Side-chain substitutions in an antibody Fv against a bacterial transcriptional regulator

We begin with an antibody Fv modelled across the strands, loops and helical surface of a bacterial transcriptional regulator. Every structure and outcome here is computed, and none is measured.

The target sequence: MADKKIVDEIHKIANRRGNGQLRREIWADQYGVVTRYNLAYINHRLSQGDNGRVIGYDNAHGFHHRHYLGGIEAVDFISFEQIEDCFQKDWTSLRRN

The starting design: VH: QVQLQESGPGLVKPSETLSLTCTVSGFSISNNFWHWVRQAPGKGLEWLGVIWDGDNASYNTPFTSRLTISVDTSKNQFSLKLSSVTAADTAVYYCARQLGSSLDHWGQGTLVTVSS VL: EIVLTQSPDFQSVTPKEKVTITCRASQSVGASLHWYQQKPDQSPKLLIKHASTLMSGIPSRFSGSGSGTDFTLTINSLEAEDAATYYCQQGLRRPFTFGQGTKLEIK

Predicted starting complex, target first:
Amino acid sequence: MADKKIVDEIHKIANRRGNGQLRREIWADQYGVVTRYNLAYINHRLSQGDNGRVIGYDNAHGFHHRHYLGGIEAVDFISFEQIEDCFQKDWTSLRRN
Amino acid sequence: QVQLQESGPGLVKPSETLSLTCTVSGFSISNNFWHWVRQAPGKGLEWLGVIWDGDNASYNTPFTSRLTISVDTSKNQFSLKLSSVTAADTAVYYCARQLGSSLDHWGQGTLVTVSS
Amino acid sequence: EIVLTQSPDFQSVTPKEKVTITCRASQSVGASLHWYQQKPDQSPKLLIKHASTLMSGIPSRFSGSGSGTDFTLTINSLEAEDAATYYCQQGLRRPFTFGQGTKLEIK
Repeated sequence: MADKKIVDEIHKIANRRGNGQLRREIWADQYGVVTRYNLAYINHRLSQGDNGRVIGYDNAHGFHHRHYLGGIEAVDFISFEQIEDCFQKDWTSLRRN
Repeated sequence: QVQLQESGPGLVKPSETLSLTCTVSGFSISNNFWHWVRQAPGKGLEWLGVIWDGDNASYNTPFTSRLTISVDTSKNQFSLKLSSVTAADTAVYYCARQLGSSLDHWGQGTLVTVSS
Repeated sequence: EIVLTQSPDFQSVTPKEKVTITCRASQSVGASLHWYQQKPDQSPKLLIKHASTLMSGIPSRFSGSGSGTDFTLTINSLEAEDAATYYCQQGLRRPFTFGQGTKLEIK
């Protein structure tokens, strides 16, 4: 059975912060298991490349990876919930700089 | 450490607007999602809604016409307004911080009583 | 909306007993299921996140398990201070929802 997108959220950041947004997309199979995700912090003032993605986690292209300030690295996957925690830590840490 | 504290009037008359403020210390309000949860006396927890630093909020369905959550980054505060209150809105109101998909820091709670 | 149903609603327990509280979700929440303890006149306290991850400072007698729709909170040797109401909460999707609560009292 084809996976279904069960969450598609966009959270816009205030104009004074660069008109960024947080994107949260989650797909699941017929048993409710998360099979695909895309978590992104997009801010075109902070990132000129990667379609404005400053921070991101996704498992497109067959592996789990992290987008961080223009770099891309594979990540050790334990669970989607751990990925969400990592994403939150990354984007909240940038706001403190 | 991160601390949250609710403040506002403890008594509100029916049909008026309940207004509360959560003051956040030890963490910038701009860097997270912030929630309101309430608990009627002797009852369970009821999620009201969430806001982030973008003046956008998401509300639980029963409250979409009456509830407004807002943020004031200059004071590191976020607020709740619930209009047209009735006795059913009597509750302890909590503010809370999101961690992943959980709520890891809660205010002490403030009782709001709706009474003539 | 994802409905969470806890069982039991109330349990009177003897110290040192093993206590099991269940939470059933109306649809899968993966492991986005969290447990809170609320003592009388206090705010809720996050005990366990992501079904099974114990928060810092929480005694090891608490544990959680489950995924999908069926979750369990276990107190392996109840102490008197564990008398409280326990709530499960899902955060997979909004609105966030809570179980109705399970009140534990000491016999």

Binder residues carry H: for the heavy chain or L: for the light chain, and residues without a prefix belong to the target. Numbering runs sequentially along each chain.

The heavy chain meets His11 and Leu22 on the target's strands, Arg17 in a loop, and the helical Gln88 and Trp91. The light chain reaches Ile6, His11 and Arg24 on the strands, along with the acidic helical residues Glu81 and Asp85. Each variant is made from, and compared with, the best design so far, which we call the incumbent.

The first variant puts L:Lys49Ala on the binder, and predicted affinity decreases relative to the start. This framework lysine forms a salt bridge with Asp85, which alanine has neither the reach nor the charge to make. The variant cannot be placed reliably on the target, so that explanation is an inference. The lysine stays.

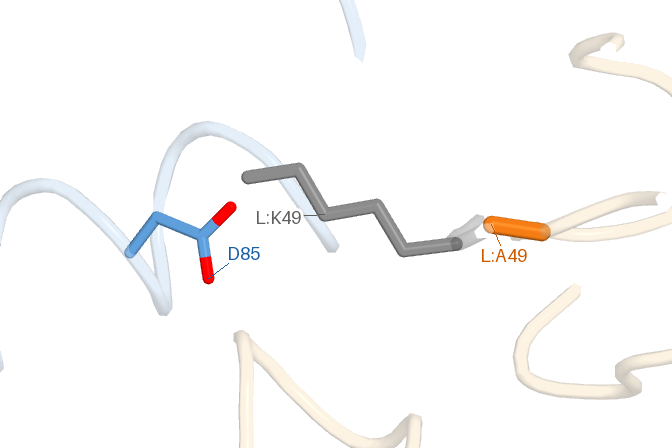
L:Lys49Ala beside target Asp85, with the old side chain in gray, the new one in orange and the target in blue. Dashes in these pictures mark polar contacts in a single prediction; some don't hold up in repeat predictions, and the text doesn't count them.

With H:Asp53Asn, predicted affinity for the target falls. The aspartate, in CDR-H2, lies against Ala14 and forms a salt bridge with Arg17. Asparagine has nearly the same shape but is neutral, which suggests that the charge matters, although there is no dependable structure of the variant to check. The starting design remains the incumbent.

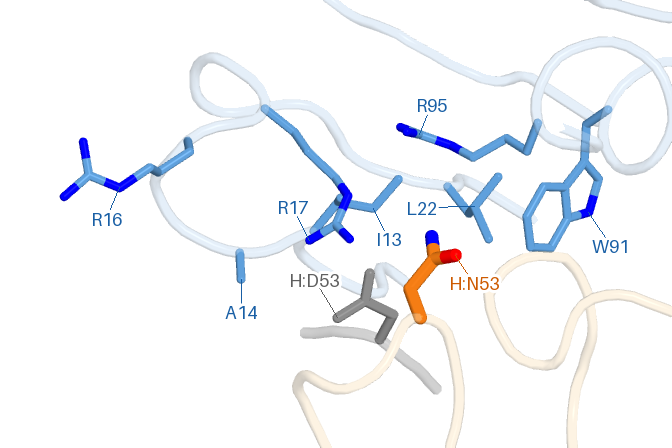
H:Asp53Asn among target residues including Ala14, Arg16 and Arg17.

H:Gly54Asp strengthens predicted binding. This CDR-H2 glycine has no consistent contact with the target, whereas aspartate rests against Arg16 and forms salt bridges with Arg16 and Arg17. Next door, H:Asp53 gains a salt bridge with Arg95. Either the added charge or the added contact surface could account for the gain. This variant becomes the incumbent.

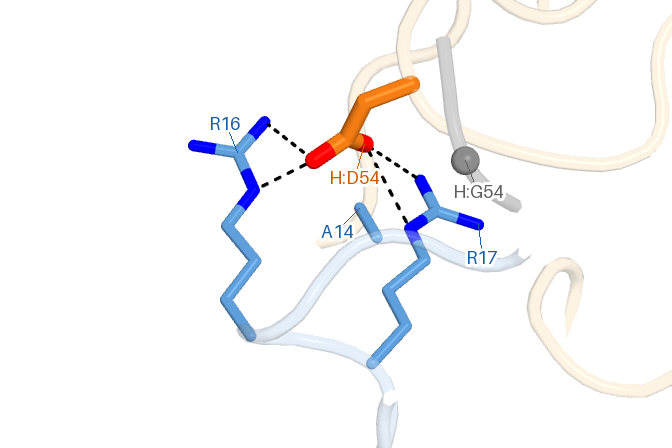
H:Gly54Asp near target Ala14, Arg16 and Arg17, with the old binder laid onto the new pose.

The model suggests that H:Asp54Tyr leaves affinity about where it was. Tyrosine gives up the salt bridges and lies against Arg16 and Arg17. Meanwhile, H:Asn56 comes into contact with Lys12, and H:Asp53 loses its bridge to Arg95. Aromatic rings associate well with arginine, so the position may simply benefit from a side chain that engages this loop, whether by charge or by packing. We keep the aspartate.

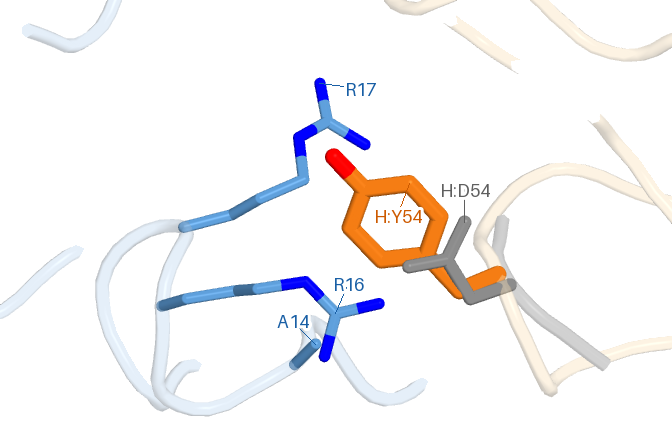
H:Asp54Tyr beside target Ala14, Arg16 and Arg17.

For L:Ala31Arg, predicted binding is much higher. In CDR-L1, alanine and arginine both touch Glu81 and hydrogen-bond to it through their backbone, so the contacts do not explain the difference. A long, positive side chain near an acidic surface plausibly adds electrostatic attraction, though no salt bridge appears. The substitution joins H:Gly54Asp in the incumbent.

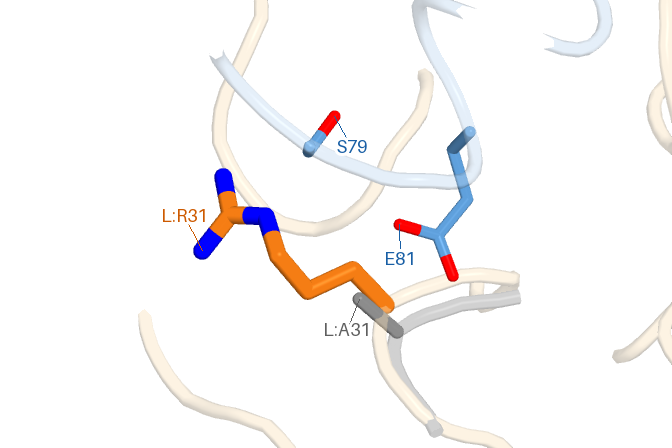
L:Ala31Arg with target Ser79 and Glu81.

Modelled binding with H:Gly100Tyr worsens sharply. The backbone of this CDR-H3 glycine hydrogen-bonds to Gln88, and the tyrosine variant has no clear placement. A bulky ring may prevent that close approach, or the loop may need a conformation that glycine adopts most easily. Glycine is retained.

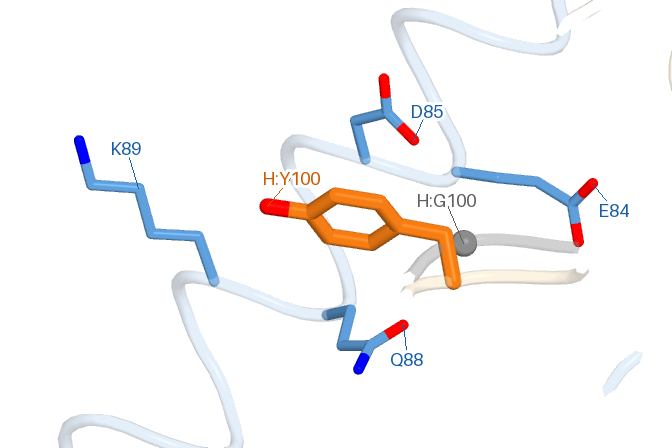
H:Gly100Tyr near target Glu84, Asp85, Gln88 and Lys89.

The next variant carries L:His50Thr, and predicted affinity is greatly decreased relative to the incumbent. The CDR-L2 histidine touches Glu81 and hydrogen-bonds to Asp85. Threonine keeps the Glu81 contact but loses the bond, probably because it is too short. A new salt bridge from H:Asp55 to Arg16 and contact between H:Asn56 and Lys12 do not compensate, and histidine stays.

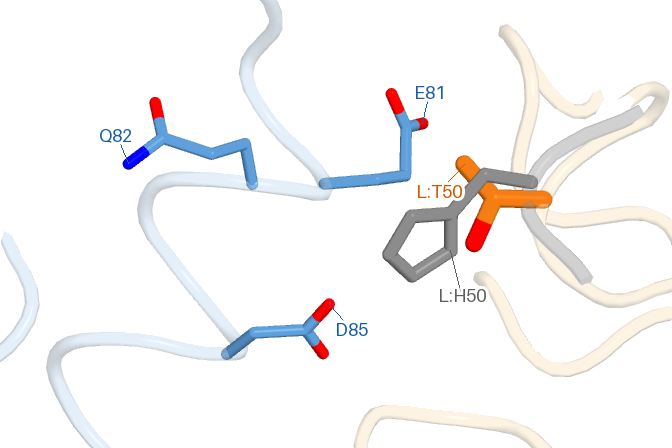
L:His50Thr with target Glu81, Gln82 and Asp85.

When the binder is modified through L:Arg94Thr, its computed affinity falls steeply. The CDR-L3 arginine lies against His11 and hydrogen-bonds to it. The variant's position on the target is uncertain, but a short, branched threonine seems unlikely to span the same distance. The incumbent stands.

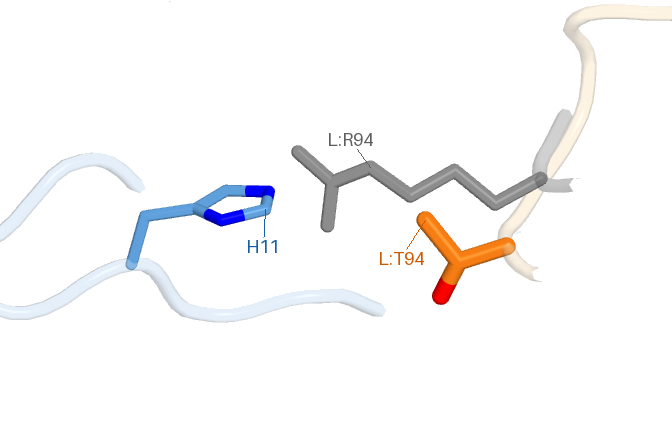
L:Arg94Thr beside target His11.

H:Trp52Arg greatly weakens predicted binding. This CDR-H2 tryptophan also rests on His11 and hydrogen-bonds to the backbone of Lys12, while its own backbone bonds to Arg17. Arginine removes the broad ring and brings positive charge toward an already basic stretch of the target. Either could hurt, and without a reliable pose we cannot separate them. The variant is set aside.

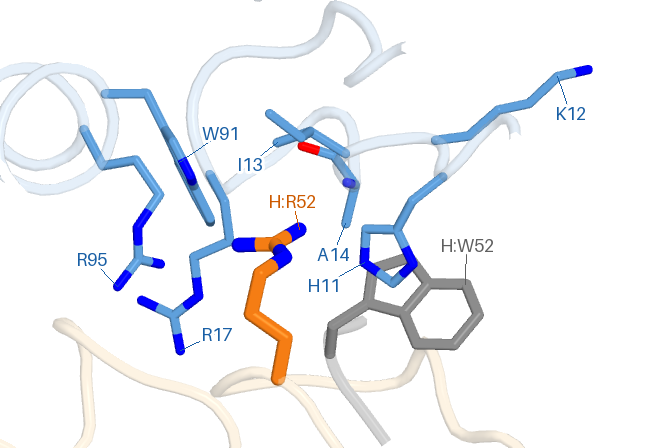
H:Trp52Arg among target residues including His11, Lys12 and Arg17.

According to the model, H:Asp53Tyr leaves affinity far lower than before. In the incumbent, the aspartate fits against Ile13 and Ala14, hydrogen-bonds to the Ala14 backbone and pairs with Arg17. Tyrosine yields no trustworthy complex. It lacks the charge and is probably too large for this spot, although the neighboring position accepts it. Aspartate stays.

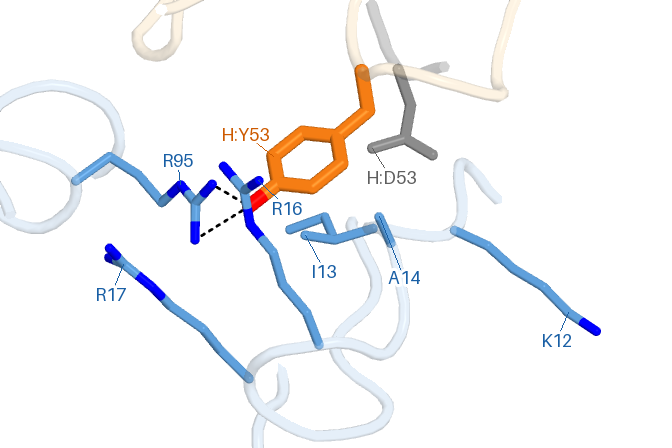
H:Asp53Tyr among target residues including Ile13, Ala14 and Arg17.

For H:Asn32Gln, computed binding is lower. Both amides hydrogen-bond to Gln88 from CDR-H1, but glutamine is longer by a methylene group. Elsewhere, H:Asn56 gains contact with Lys12, and L:His50 loses its hydrogen bond to Asp85. Perhaps accommodating the extra length shifts the Fv along the helical surface. We keep asparagine.

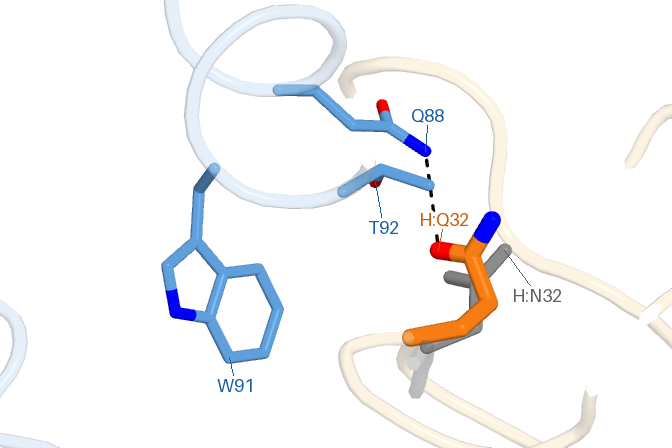
H:Asn32Gln with target Gln88, Trp91 and Thr92.

Predicted binding with H:Phe33Leu worsens markedly. The CDR-H1 phenylalanine nestles against His11, Leu22 and Trp91, where strand and helix residues come together. Leucine is also hydrophobic, but it is smaller and has no flat face. Its own contacts cannot be assigned with confidence, so we can only infer that this patch prefers a ring. Phenylalanine remains.

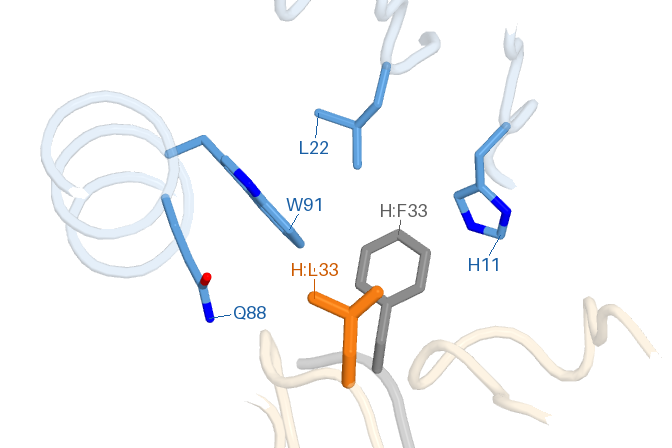
H:Phe33Leu with target His11, Leu22, Gln88 and Trp91.

Now we place H:Trp52Val on the binder, and expected affinity decreases greatly relative to the incumbent. No convincing pose emerges, but valine could hardly cover His11 as tryptophan does, and its side chain cannot bond to the Lys12 backbone. Since a neutral residue also fares badly here, losing the indole ring is a likelier common cause than arginine's charge. Tryptophan is kept.

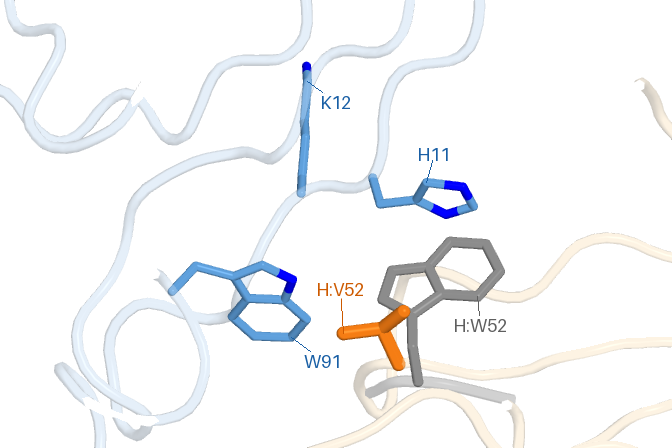
H:Trp52Val near target His11, Lys12 and Trp91.

Through L:Leu92Tyr, the binder's predicted affinity falls a long way. This CDR-L3 leucine uses its backbone to hydrogen-bond to Arg24. Tyrosine could in principle do the same, so that contact alone does not explain the loss. The larger ring may displace the loop, though the modelled complex is too uncertain to show it. The incumbent is unchanged.

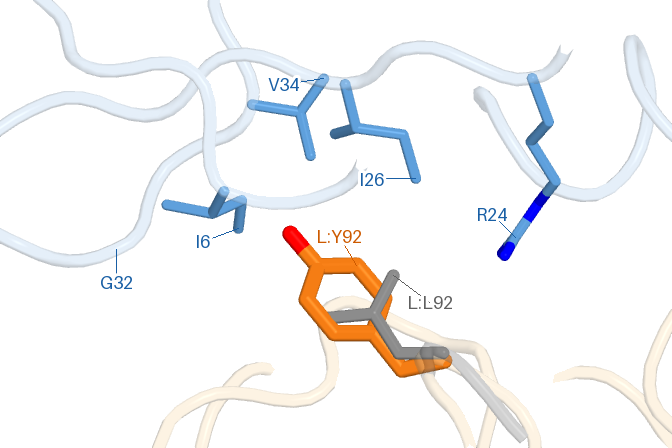
L:Leu92Tyr among target residues including Ile6, Arg24 and Ile26.

L:Arg93Trp severely weakens modelled binding. The arginine, also in CDR-L3, hydrogen-bonds to the backbone of Ile6 and touches Val7. Tryptophan trades these for packing against Ile6, and the neighboring L:Arg94 loses both its bond and its packing with His11. Part of the cost therefore probably comes from disturbing that neighbor. Arginine stays.

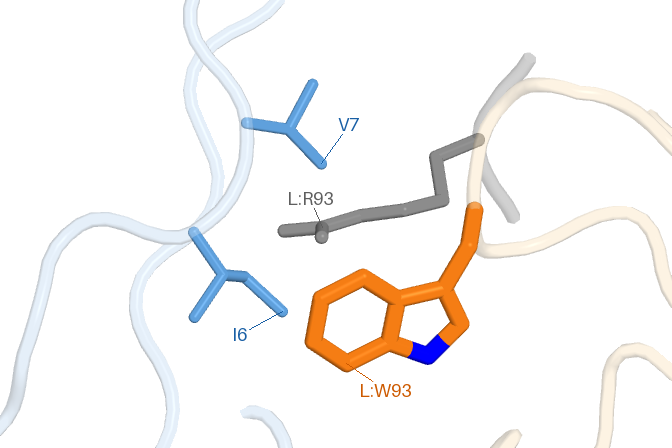
L:Arg93Trp beside target Ile6 and Val7.

The model suggests that H:Asp53Ser leaves affinity lower than before. Serine preserves the hydrogen bond to the Ala14 backbone, but loses the Arg17 salt bridge and the packing against Ile13 and Ala14. Taken with asparagine and tyrosine, this points to a preference for a compact, negative side chain. We retain aspartate.

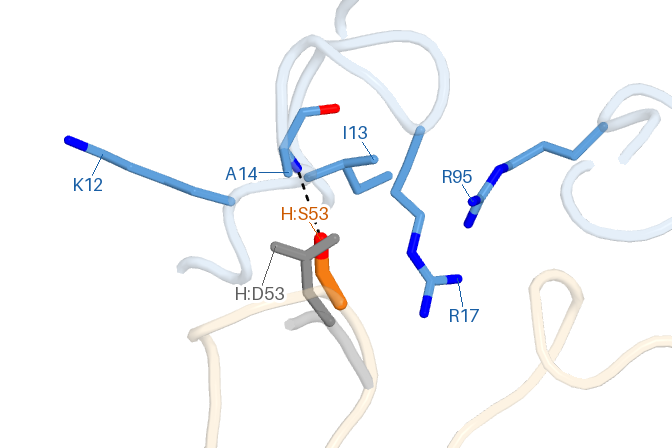
H:Asp53Ser among target residues including Ile13, Ala14 and Arg17.

For H:Ser30Glu, predicted binding is higher. The CDR-H1 serine hydrogen-bonds to Arg95 through its backbone, whereas glutamate lies against that arginine. H:Phe27 and H:Ser28 now touch Arg95 too, and H:Asn31 gains a hydrogen bond to Arg17. In exchange, H:Asp54 loses its bridge to Arg17, L:Ser28 its contact with Gly32, and L:Ser32 its backbone bond to Glu81. The gain may come from the loop settling around Arg95, perhaps helped by opposite charges, although the glutamate forms no salt bridge. This variant becomes the incumbent.

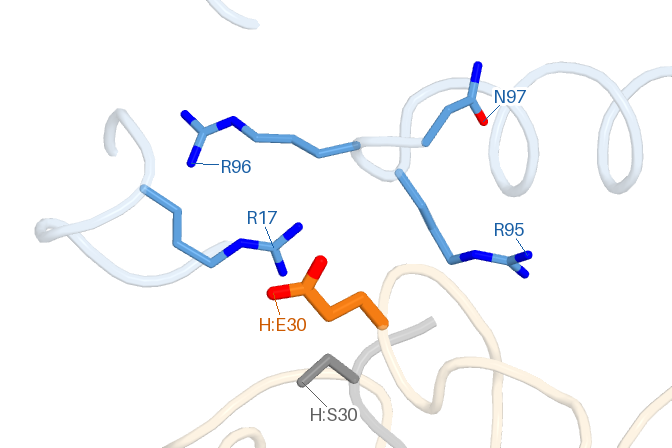
H:Ser30Glu near target Arg17, Arg95, Arg96 and Asn97.

The best design overall thus carries H:Ser30Glu/H:Gly54Asp/L:Ala31Arg. It is predicted to bind far better than the start, and its interface is modelled with confidence.

The final sequence: VH: QVQLQESGPGLVKPSETLSLTCTVSGFSIENNFWHWVRQAPGKGLEWLGVIWDDDNASYNTPFTSRLTISVDTSKNQFSLKLSSVTAADTAVYYCARQLGSSLDHWGQGTLVTVSS VL: EIVLTQSPDFQSVTPKEKVTITCRASQSVGRSLHWYQQKPDQSPKLLIKHASTLMSGIPSRFSGSGSGTDFTLTINSLEAEDAATYYCQQGLRRPFTFGQGTKLEIK

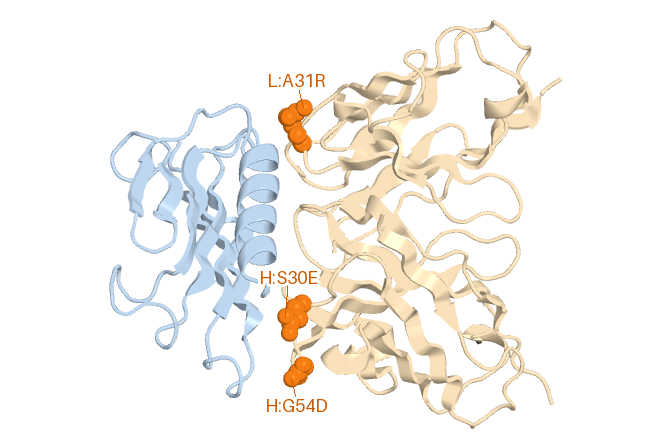
The whole final complex, with the target in pale blue, the binder in pale orange and the side chains that differ from the start as orange spheres.

So what does this target want from a binder? Around His11, the predictions favor the aromatic rings of H:Phe33 and H:Trp52, together with the long reach of L:Arg94. Nearby, they prefer leucine at L:92 and arginine at L:93 against the strands. Facing the arginine-bearing loops, they favor aspartate at H:53, glutamate at H:30, and either aspartate or tyrosine at H:54. Facing the acidic Glu81 and Asp85, they favor positive or hydrogen-bond-donating side chains, namely L:Arg31, L:Lys49 and L:His50. At Gln88, they prefer the short amide of H:Asn32 and the bare backbone of H:Gly100.

The same predictions argue against bulky aromatics at H:53, H:100, L:92 and L:93, against removing the rings at H:33, H:52 and L:50, and against giving up the charged side chains at H:53, L:49 and L:94. Even conservative substitutions deserve caution here, since neutralizing an aspartate, lengthening an amide and exchanging phenylalanine for leucine each lower predicted affinity.